Scientist: The target is a DUF192 domain-containing protein from an unclassified Chamaesiphon.

Target sequence: KILLEVARTVEEQSTGLMYRTQLAANRGMLFVFSPPRPVSFWMKNTLIPLDMVFLSNGVVKYISAKVPPCKTVSCPGYGPDSQIPIDNVIELPSGRAAELRLKVGDRLKIETYSAKILKY

Starting minibinder: QSRFDRFIRELIENGGVEAEDEEDRRLLREILEEVAATGPESEEEFIERVEEAIRRSVLLVIDGDKDQ

Folding the sequences together gives this model.
Amino acid sequence: KILLEVARTVEEQSTGLMYRTQLAANRGMLFVFSPPRPVSFWMKNTLIPLDMVFLSNGVVKYISAKVPPCKTVSCPGYGPDSQIPIDNVIELPSGRAAELRLKVGDRLKIETYSAKILKY
Amino acid sequence: QSRFDRFIRELIENGGVEAEDEEDRRLLREILEEVAATGPESEEEFIERVEEAIRRSVLLVIDGDKDQ
């Protein structure tokens, strides 16, 4: 299992993992797009390399692996070259998609994290 | 180390947390430690930040067939 921070709002998605100096192997970020739309991701102000996994209805449509950091004024965009609507993007530490053997066509499960603090 | 290390240990050991399985419990411990590192000023603030972090979290579940 990998624990993902969720980015839903425009503000959360604009920030993403910017300025993070580390990301643990079992951690990542889930970007949610509702309604689904074509997306392009960049690494502006992102200090660590990442894998990007693009999903539609739980199915992997595109993977950008080992995407390098970018601190310049202009940064490249990554993502499918088509108009495929994307509903989720997952960012992981660089190399994790390969370690997990993720491939285009795989079905991934995103589940609720049900942990609770009980106050006694 | 964090000023909350003992508090975290006591929460986990005394049934102060609920998780679906041992892996989810280990992930919760990571959240607790990360929040402690952000420097909450009280145990109340610490718990509030942990609960927010939990609400903003989901699980990516990887099928074990891919771990060959």
């Amino acid at each position: 299992k990998i624990l993902l921070e969720v980015a839903r709002t425009v503000e959360e998605q604009s920030t993403g993992l910017m300025y993070r100096t580390q990301l643990a192997a079992n951690r990542g970020m889930l970007f949610v797009f509702s309604p689904p739309r074509p997306v392009s991701f960049w690494m502006k102000n992102t200090l660590i390399p990442l894998d990007m996994v693009f999903l539609s209805n739980g199915v992997v449509k595109y993977i950008s692996a080992k995407v390098p950091p970018c601190k310049t004024v202009s940064c490249p965009g990554y993502g499918p070259d088509s108009q495929i609507p994307i509903d989720n993007v997952i960012e992981l530490p660089s190399g994790r998609a390969a370690e997990l053997r993720l491939k285009v066509g795989d079905r991934l499960k995103i589940e609720t994290y049900s942990a609770k603090i009980l106050k006694y | 180390q964090s000023r909350f290390d003992r508090f975290i240990r006591e929460l986990i050991e005394n049934g102060g947390v609920e998780a679906e399985d041992e892996e989810d419990r280990r992930l919760l411990r990571e959240i607790l430690e990360e929040v402690a590192a952000t420097g909450p000023e009280s145990e109340e603030e610490f718990i509030e930040r942990v609960e927010e972090a939990i609400r903003r979290s989901v699980l990516l579940v990887i099928d074990g067939d891919k771990d060959q």

Every structure and change in binding discussed here is a computational prediction, not an experimental observation.

After A19V and E43R, how well does this binder bind?

Colleague: Probably better than before. In a binder loop, A19 only grazes the target's A115, while the larger valine rests against it. Position 43, in the binder's third helix, has no lasting contact either way. The closer hydrophobic fit is a plausible cause, though the swaps come together. Both enter the baseline.

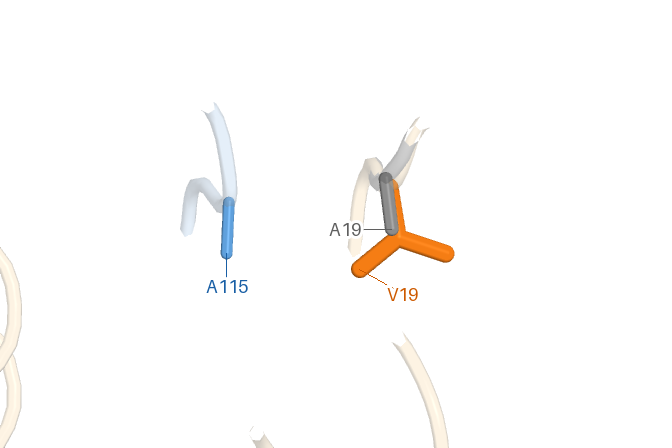
A19V beside the target's A115, with the old side chain gray, the new one orange and target residues blue. Dashes in these pictures mark polar contacts in a single prediction; only those that persist from model to model count as bonds in the text.

Scientist: Hypothetically, would E18M, L27M, E30Q and E34N make binding worse or better?

Colleague: Far worse, by prediction. In the binder's second helix, N34 loses the glutamate's salt bridge to the target's R27, and Q30 remains marginal. M27 trades the target's N26 for K1, I2 and Y113, while loop residue M18 keeps its backbone hydrogen bond. The lost charge pairing may outweigh the added packing. The baseline stays.

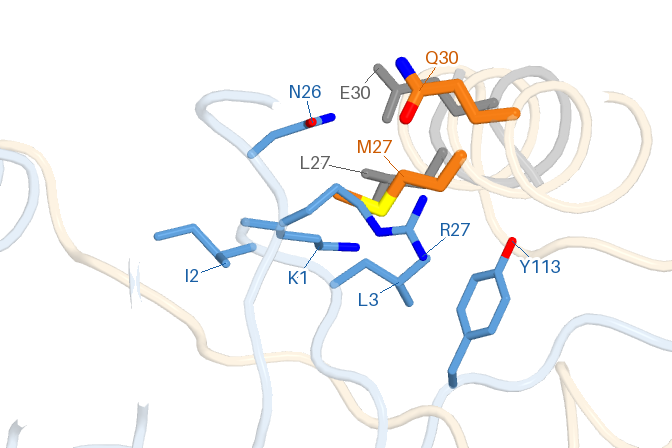
L27M and E30Q with the target's K1, I2, L3, N26, R27 and Y113.

Scientist: Do G16D, D21N, E34Q and I62V improve binding?

Colleague: No, they are predicted to make it worse, and are dropped. The binder's D21 and E34 form salt bridges with the target's K1 and R27. Their neutral replacements cannot, which may explain the decline, although Q34 hydrogen-bonds to the target's E5 and R27. Binder loop residues D16 and V62 keep the old contacts.

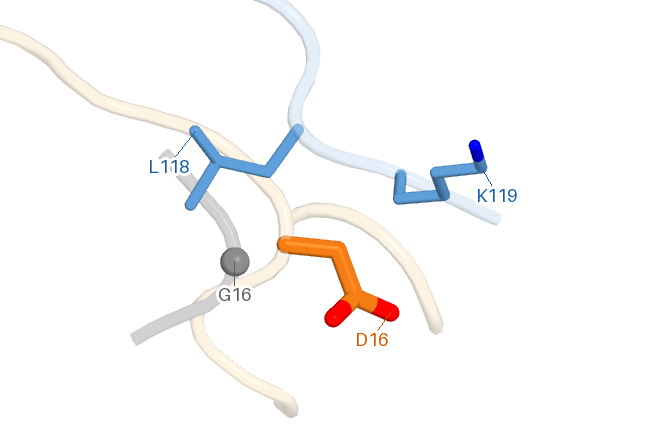
G16D near the target's L118 and K119.

Scientist: If L27I and I47Q were made, would binding suffer?

Colleague: Yes, it is expected to suffer, so neither stays. The binder's I27 keeps the target's L3 and exchanges N26 for Y113. In the third helix, I47 lies against the target's I117, which glutamine only brushes. A polar group may suit that greasy neighbour poorly, but either swap could be responsible.

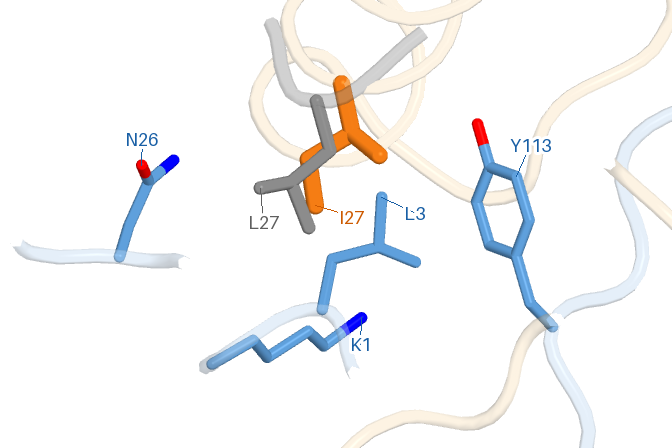
L27I with the target's K1, L3, N26 and Y113.

Scientist: How would L27F alone change engagement with the target?

Colleague: It strengthens predicted engagement and joins the baseline. Phenylalanine retains leucine's contacts with the target's L3 and N26 and adds K1, I2, R27 and Y113. The broad, flat ring seems to fill the space between the binder's second helix and these residues more fully.

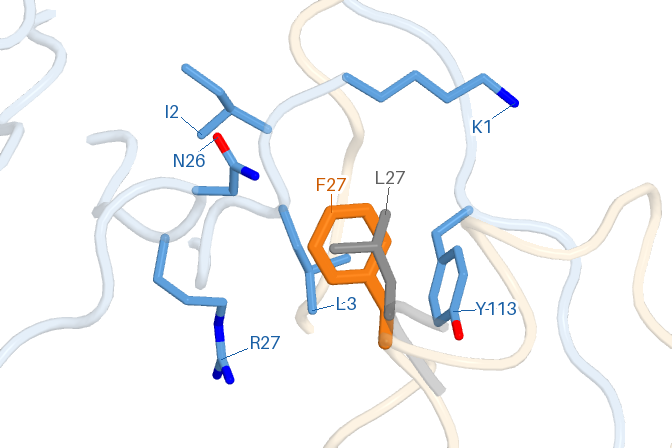
L27F among the target's K1, I2, L3, N26, R27 and Y113.

Scientist: What verdict would you give L32F?

Colleague: Strongly unfavourable; predicted binding falls far, and leucine stays. This second-helix residue only skims the target's I117, and phenylalanine makes no stable contact. Elsewhere, the binder's V19 leaves the target's A115, while D24 and F27 lose their hold on Y113. The ring may be displacing neighbouring parts of the binder.

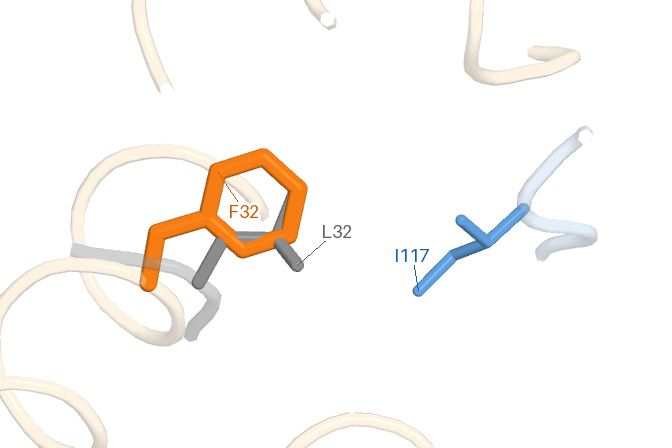
L32F near the target's I117.

Scientist: After E20L, how well does it bind?

Colleague: Probably much less well, so E20 remains. This loop glutamate lightly touches the target's S114, whereas leucine settles against I117. Other contacts form too, but the binder's V19 and L28 leave the target's A115, and F27 leaves Y113. The new hydrophobic contact appears to come at the expense of the surrounding fit.

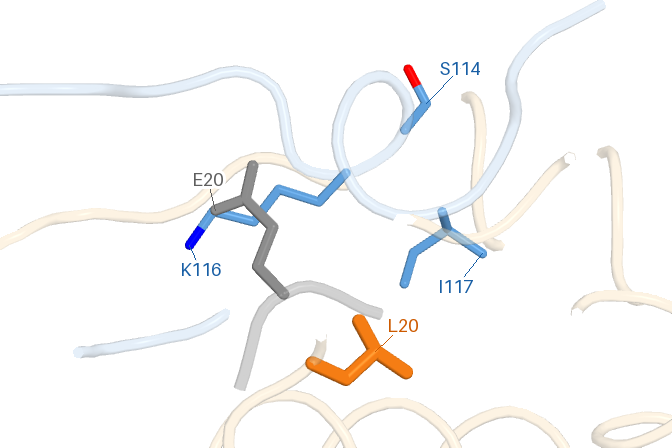
E20L with the target's S114, K116 and I117.

Scientist: Would L11A with E23I make binding worse or better?

Colleague: Much worse in the model, and both are discarded. In the binder's first helix, L11 leans on the target's Y120, which alanine no longer reaches. In the second, E23 hydrogen-bonds to the backbone of the target's K1, which isoleucine's side chain cannot do. The binder's D24 also loses its salt bridge to K1. Either end could account for the drop.

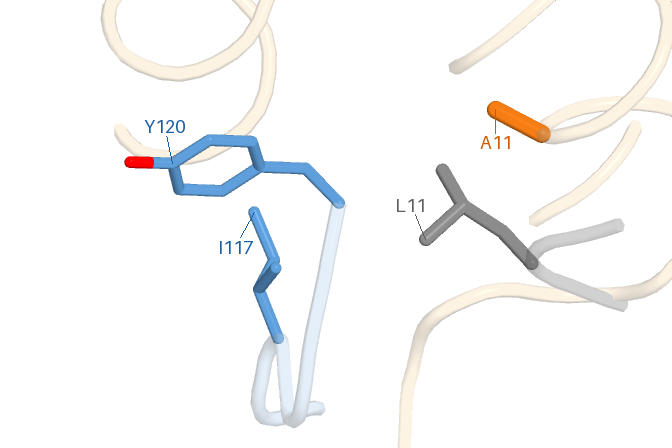
L11A near the target's I117 and Y120.

Scientist: Do R56I and K66W improve binding?

Colleague: No, computed binding gets worse, and the baseline holds. The binder's R56 ends the third helix and forms a salt bridge with the target's E12. Isoleucine preserves the backbone bond to the target's V6 but loses that charge pairing, the likelier cost. In the binder's tail, K66 only grazes the target's R101, and tryptophan finds no partner.

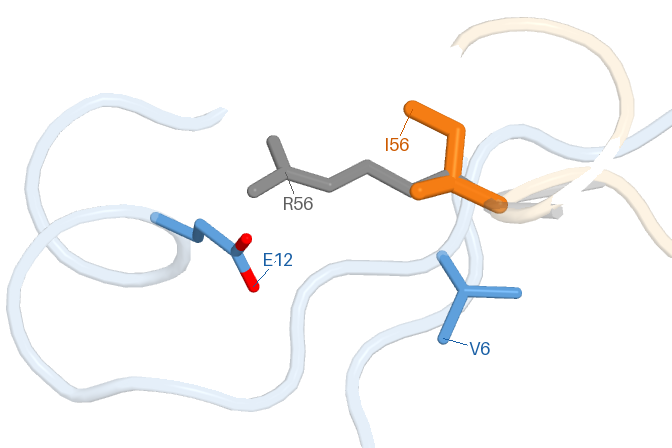
R56I with the target's V6 and E12.

Scientist: If D24S, I62P, D63P and D67N were made, would binding suffer?

Colleague: No, predicted binding actually improves, and all are carried forward. Just beyond the binder's strand, P62 keeps the target's L100 and adds K1. P63 meets the target's L102 and L108, where aspartate had no steady contact. Proline may both suit these leucines and stiffen the loop. S24 retains the backbone bond to the target's Y113 but gives up the K1 salt bridge, and N67 stays unengaged. No swap can be credited alone.

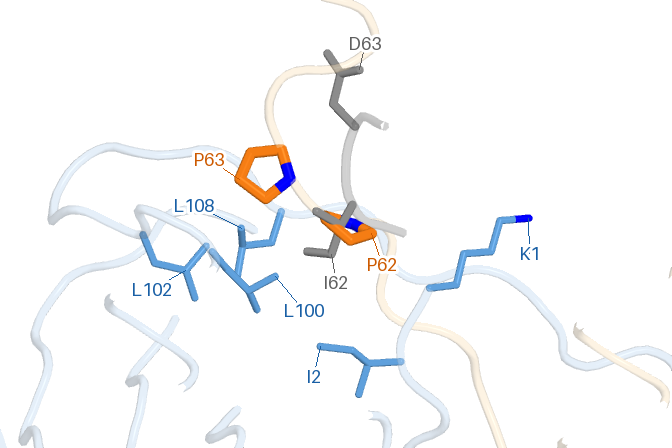
I62P and D63P with the target's K1, I2, L100, L102 and L108.

Scientist: How would F7N, E10K, L11T and L60G change engagement?

Colleague: They weaken it in the prediction, and are set aside. On the binder's strand, L60 nestles among the target's I2, L4, I90, L108 and I110. Glycine keeps only the backbone pairing with I2, and emptying that hydrophobic pocket is the likeliest cost. In the first helix, N7 and T11 still reach the target's Y120, while position 10 remains out of contact.

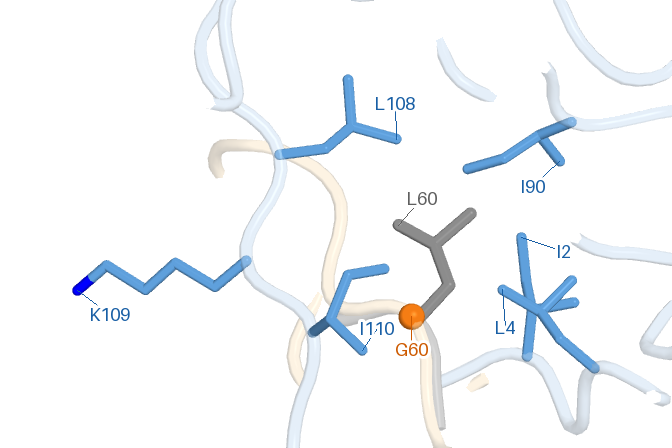
L60G with the target's I2, L4, I90, L108, K109 and I110.

Scientist: What is your verdict on E23S, S24G, E30H and V58S?

Colleague: Very unfavourable; modelled binding drops sharply, so none is kept. The binder's strand residue V58 contacts the target's L4, V6 and I110, whereas small, polar serine retains only the backbone bond to L4. S23 loses the target's K1, and H30 loses the salt bridge that E30 now makes with the target's R27. G24 preserves its backbone bond. The polar and hydrophobic losses may add up.

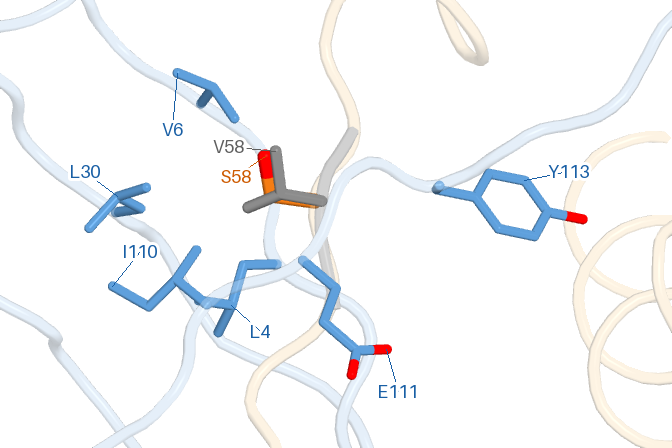
V58S with the target's L4, V6, L30, I110, E111 and Y113.

Scientist: After N14M, how well does it bind?

Colleague: Probably about as well as before, and the baseline keeps asparagine. Neither side chain at this binder loop position holds onto the target, so the added hydrophobic surface seems to go unused.

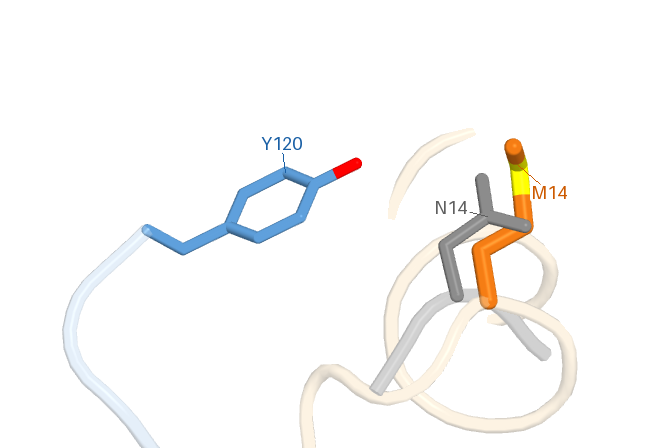
N14M near the target's Y120.

Scientist: Would V17L make binding worse or better?

Colleague: Neither, as modelled, so valine stays. In the same binder loop, V17 skims the target's K116, I117 and L118, and leucine skims only K116 and I117. Small gains and losses elsewhere may cancel out.

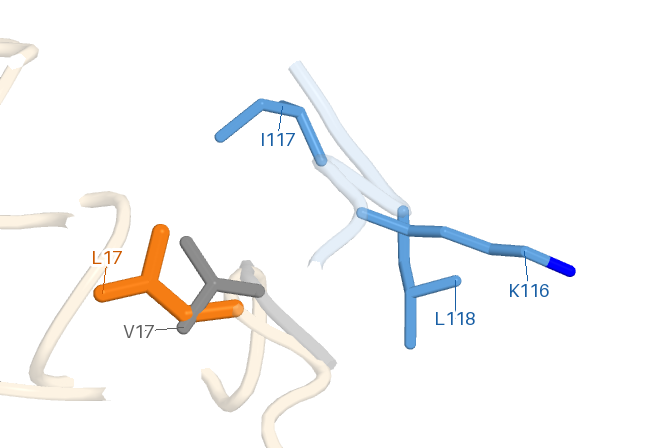
V17L with the target's K116, I117 and L118.

Scientist: Do F7L, E18M, V19M and S57Q improve binding?

Colleague: No, they make predicted binding far worse, and are dropped. The binder's L7 loses phenylalanine's contact with the target's Y120. M19 only grazes the target's A115, where valine fits closely, and the binder's L28 comes away from A115 and I117. M18 keeps its contacts, and strand residue Q57 adds the target's E5. A looser grip on the target's C-terminal stretch may be the cause.

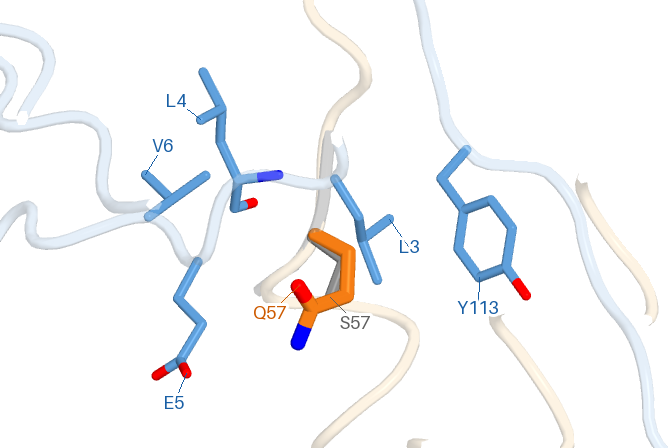
S57Q with the target's L3, L4, E5, V6 and Y113.

Scientist: If E10R, E30P, I54L and L59A were made, would binding suffer?

Colleague: Yes, severely by prediction, and the baseline stands. The model cannot place this variant reliably, so its contacts are unknown. In the baseline, the binder's L59 touches the target's K1, L3, E111 and Y113, and I54 touches Y113 and A115. Alanine would remove much of the strand's packing, and proline at 30 would forfeit a salt bridge and could kink the second helix. These causes remain guesses.

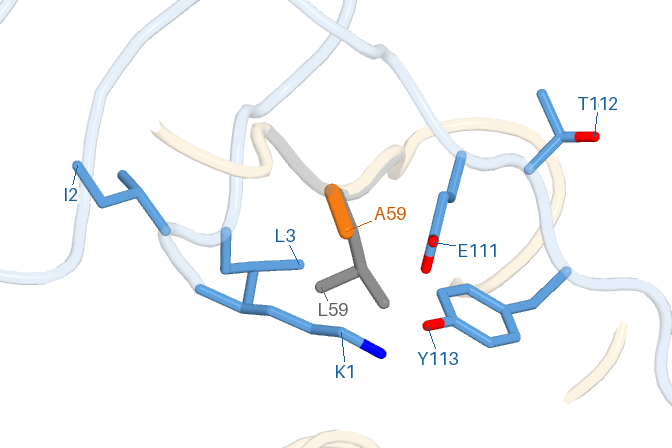
L59A with the target's K1, I2, L3, E111, T112 and Y113.

Scientist: How would S24L and P62K change engagement?

Colleague: They are expected to weaken it, so both revert. The binder's L24 replaces a backbone bond to the target's Y113 with side-chain packing, while F27 and L28 lose contacts with that tyrosine. K62 hydrogen-bonds to the backbone of the target's L100 and R101 and reaches L102 and L108, but lacks proline's rigidity. Disturbance around Y113 may outweigh those gains.

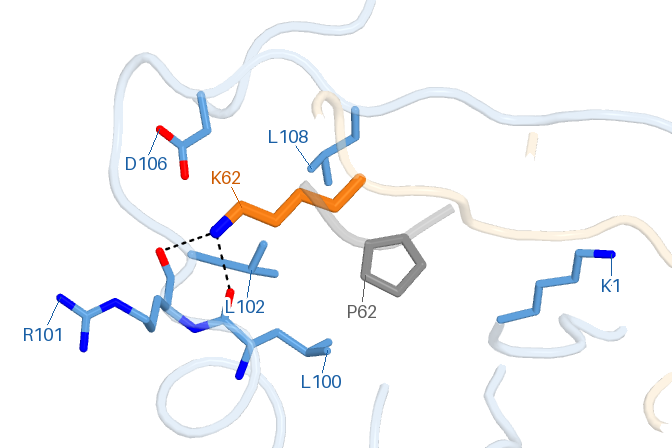
P62K with the target's K1, L100, R101, L102, D106 and L108.

Scientist: What verdict would you give V17A with E34R?

Colleague: Strongly unfavourable; computed binding goes far down, and neither is retained. The binder's E34 pairs with the target's R27, despite lying near the acidic E5. Arginine turns that salt bridge into a meeting of positive charges, a likely penalty. The binder's A17 makes the same faint contacts as valine.

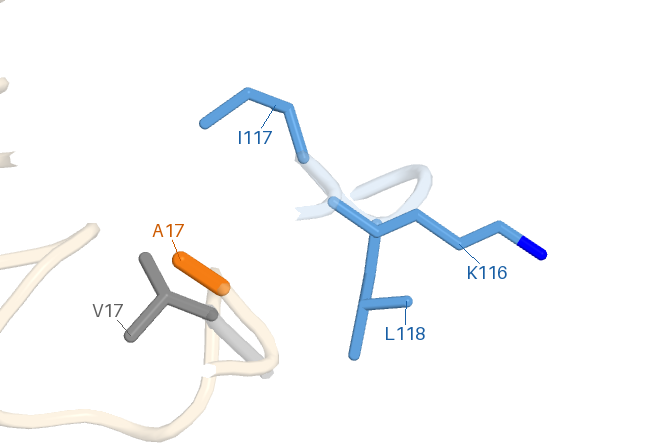
V17A with the target's K116, I117 and L118.

Scientist: After G15K, how well does it bind?

Colleague: Probably about as well as before, so glycine remains. Either residue in this binder loop only brushes the target's L118, and lysine finds no acidic partner.

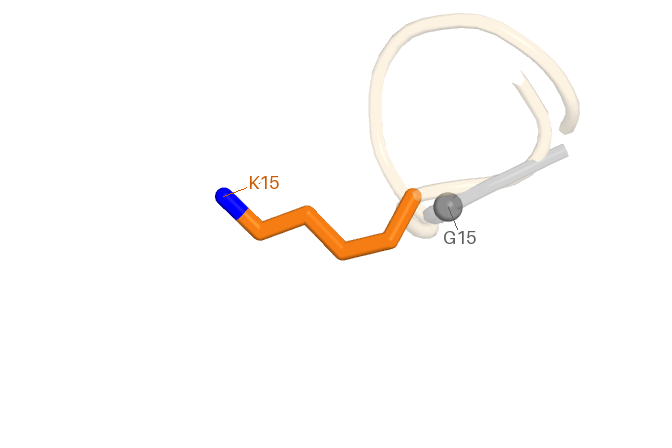
G15K, with no target residue close enough to be drawn.

Scientist: Which design comes out best overall?

Colleague: The baseline carrying A19V, D24S, L27F, E43R, I62P, D63P and D67N. It is predicted to bind far better than the start, with a confidently modelled interface.

Final sequence: QSRFDRFIRELIENGGVEVEDEESRRFLREILEEVAATGPESREEFIERVEEAIRRSVLLVPPGDKNQ

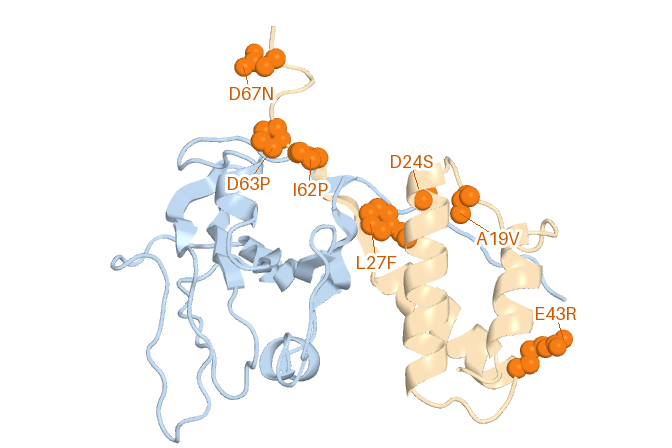
The final complex, with the target pale blue, the binder pale orange and side chains that differ from the start as orange spheres.

Scientist: What does this target want from a binder?

Colleague: The predictions favor a strand that pairs with the target's backbone at I2, L4, K109 and E111, with hydrophobic side chains at binder positions 58 to 60. They favor an aromatic ring at binder position 27, beside the target's L3 and Y113, the clearest gain from a single swap. Along the target's C-terminal stretch, they favor the binder's V19, L28 and I54 near A115, and F7 and L11 against Y120. Prolines at 62 and 63 appear to suit the target's leucine patch, though they come with other swaps.

Around that core, the predictions favor acids at binder positions 30 and 34 facing the target's R27, E23 beside its K1, and R56 opposite its E12. Much of this evidence comes from combined swaps. They disfavor shrinking the strand's hydrophobic residues, removing or reversing the charge at 34, and introducing phenylalanine at 32 or leucine at 20, where a single swap unsettles neighbouring contacts.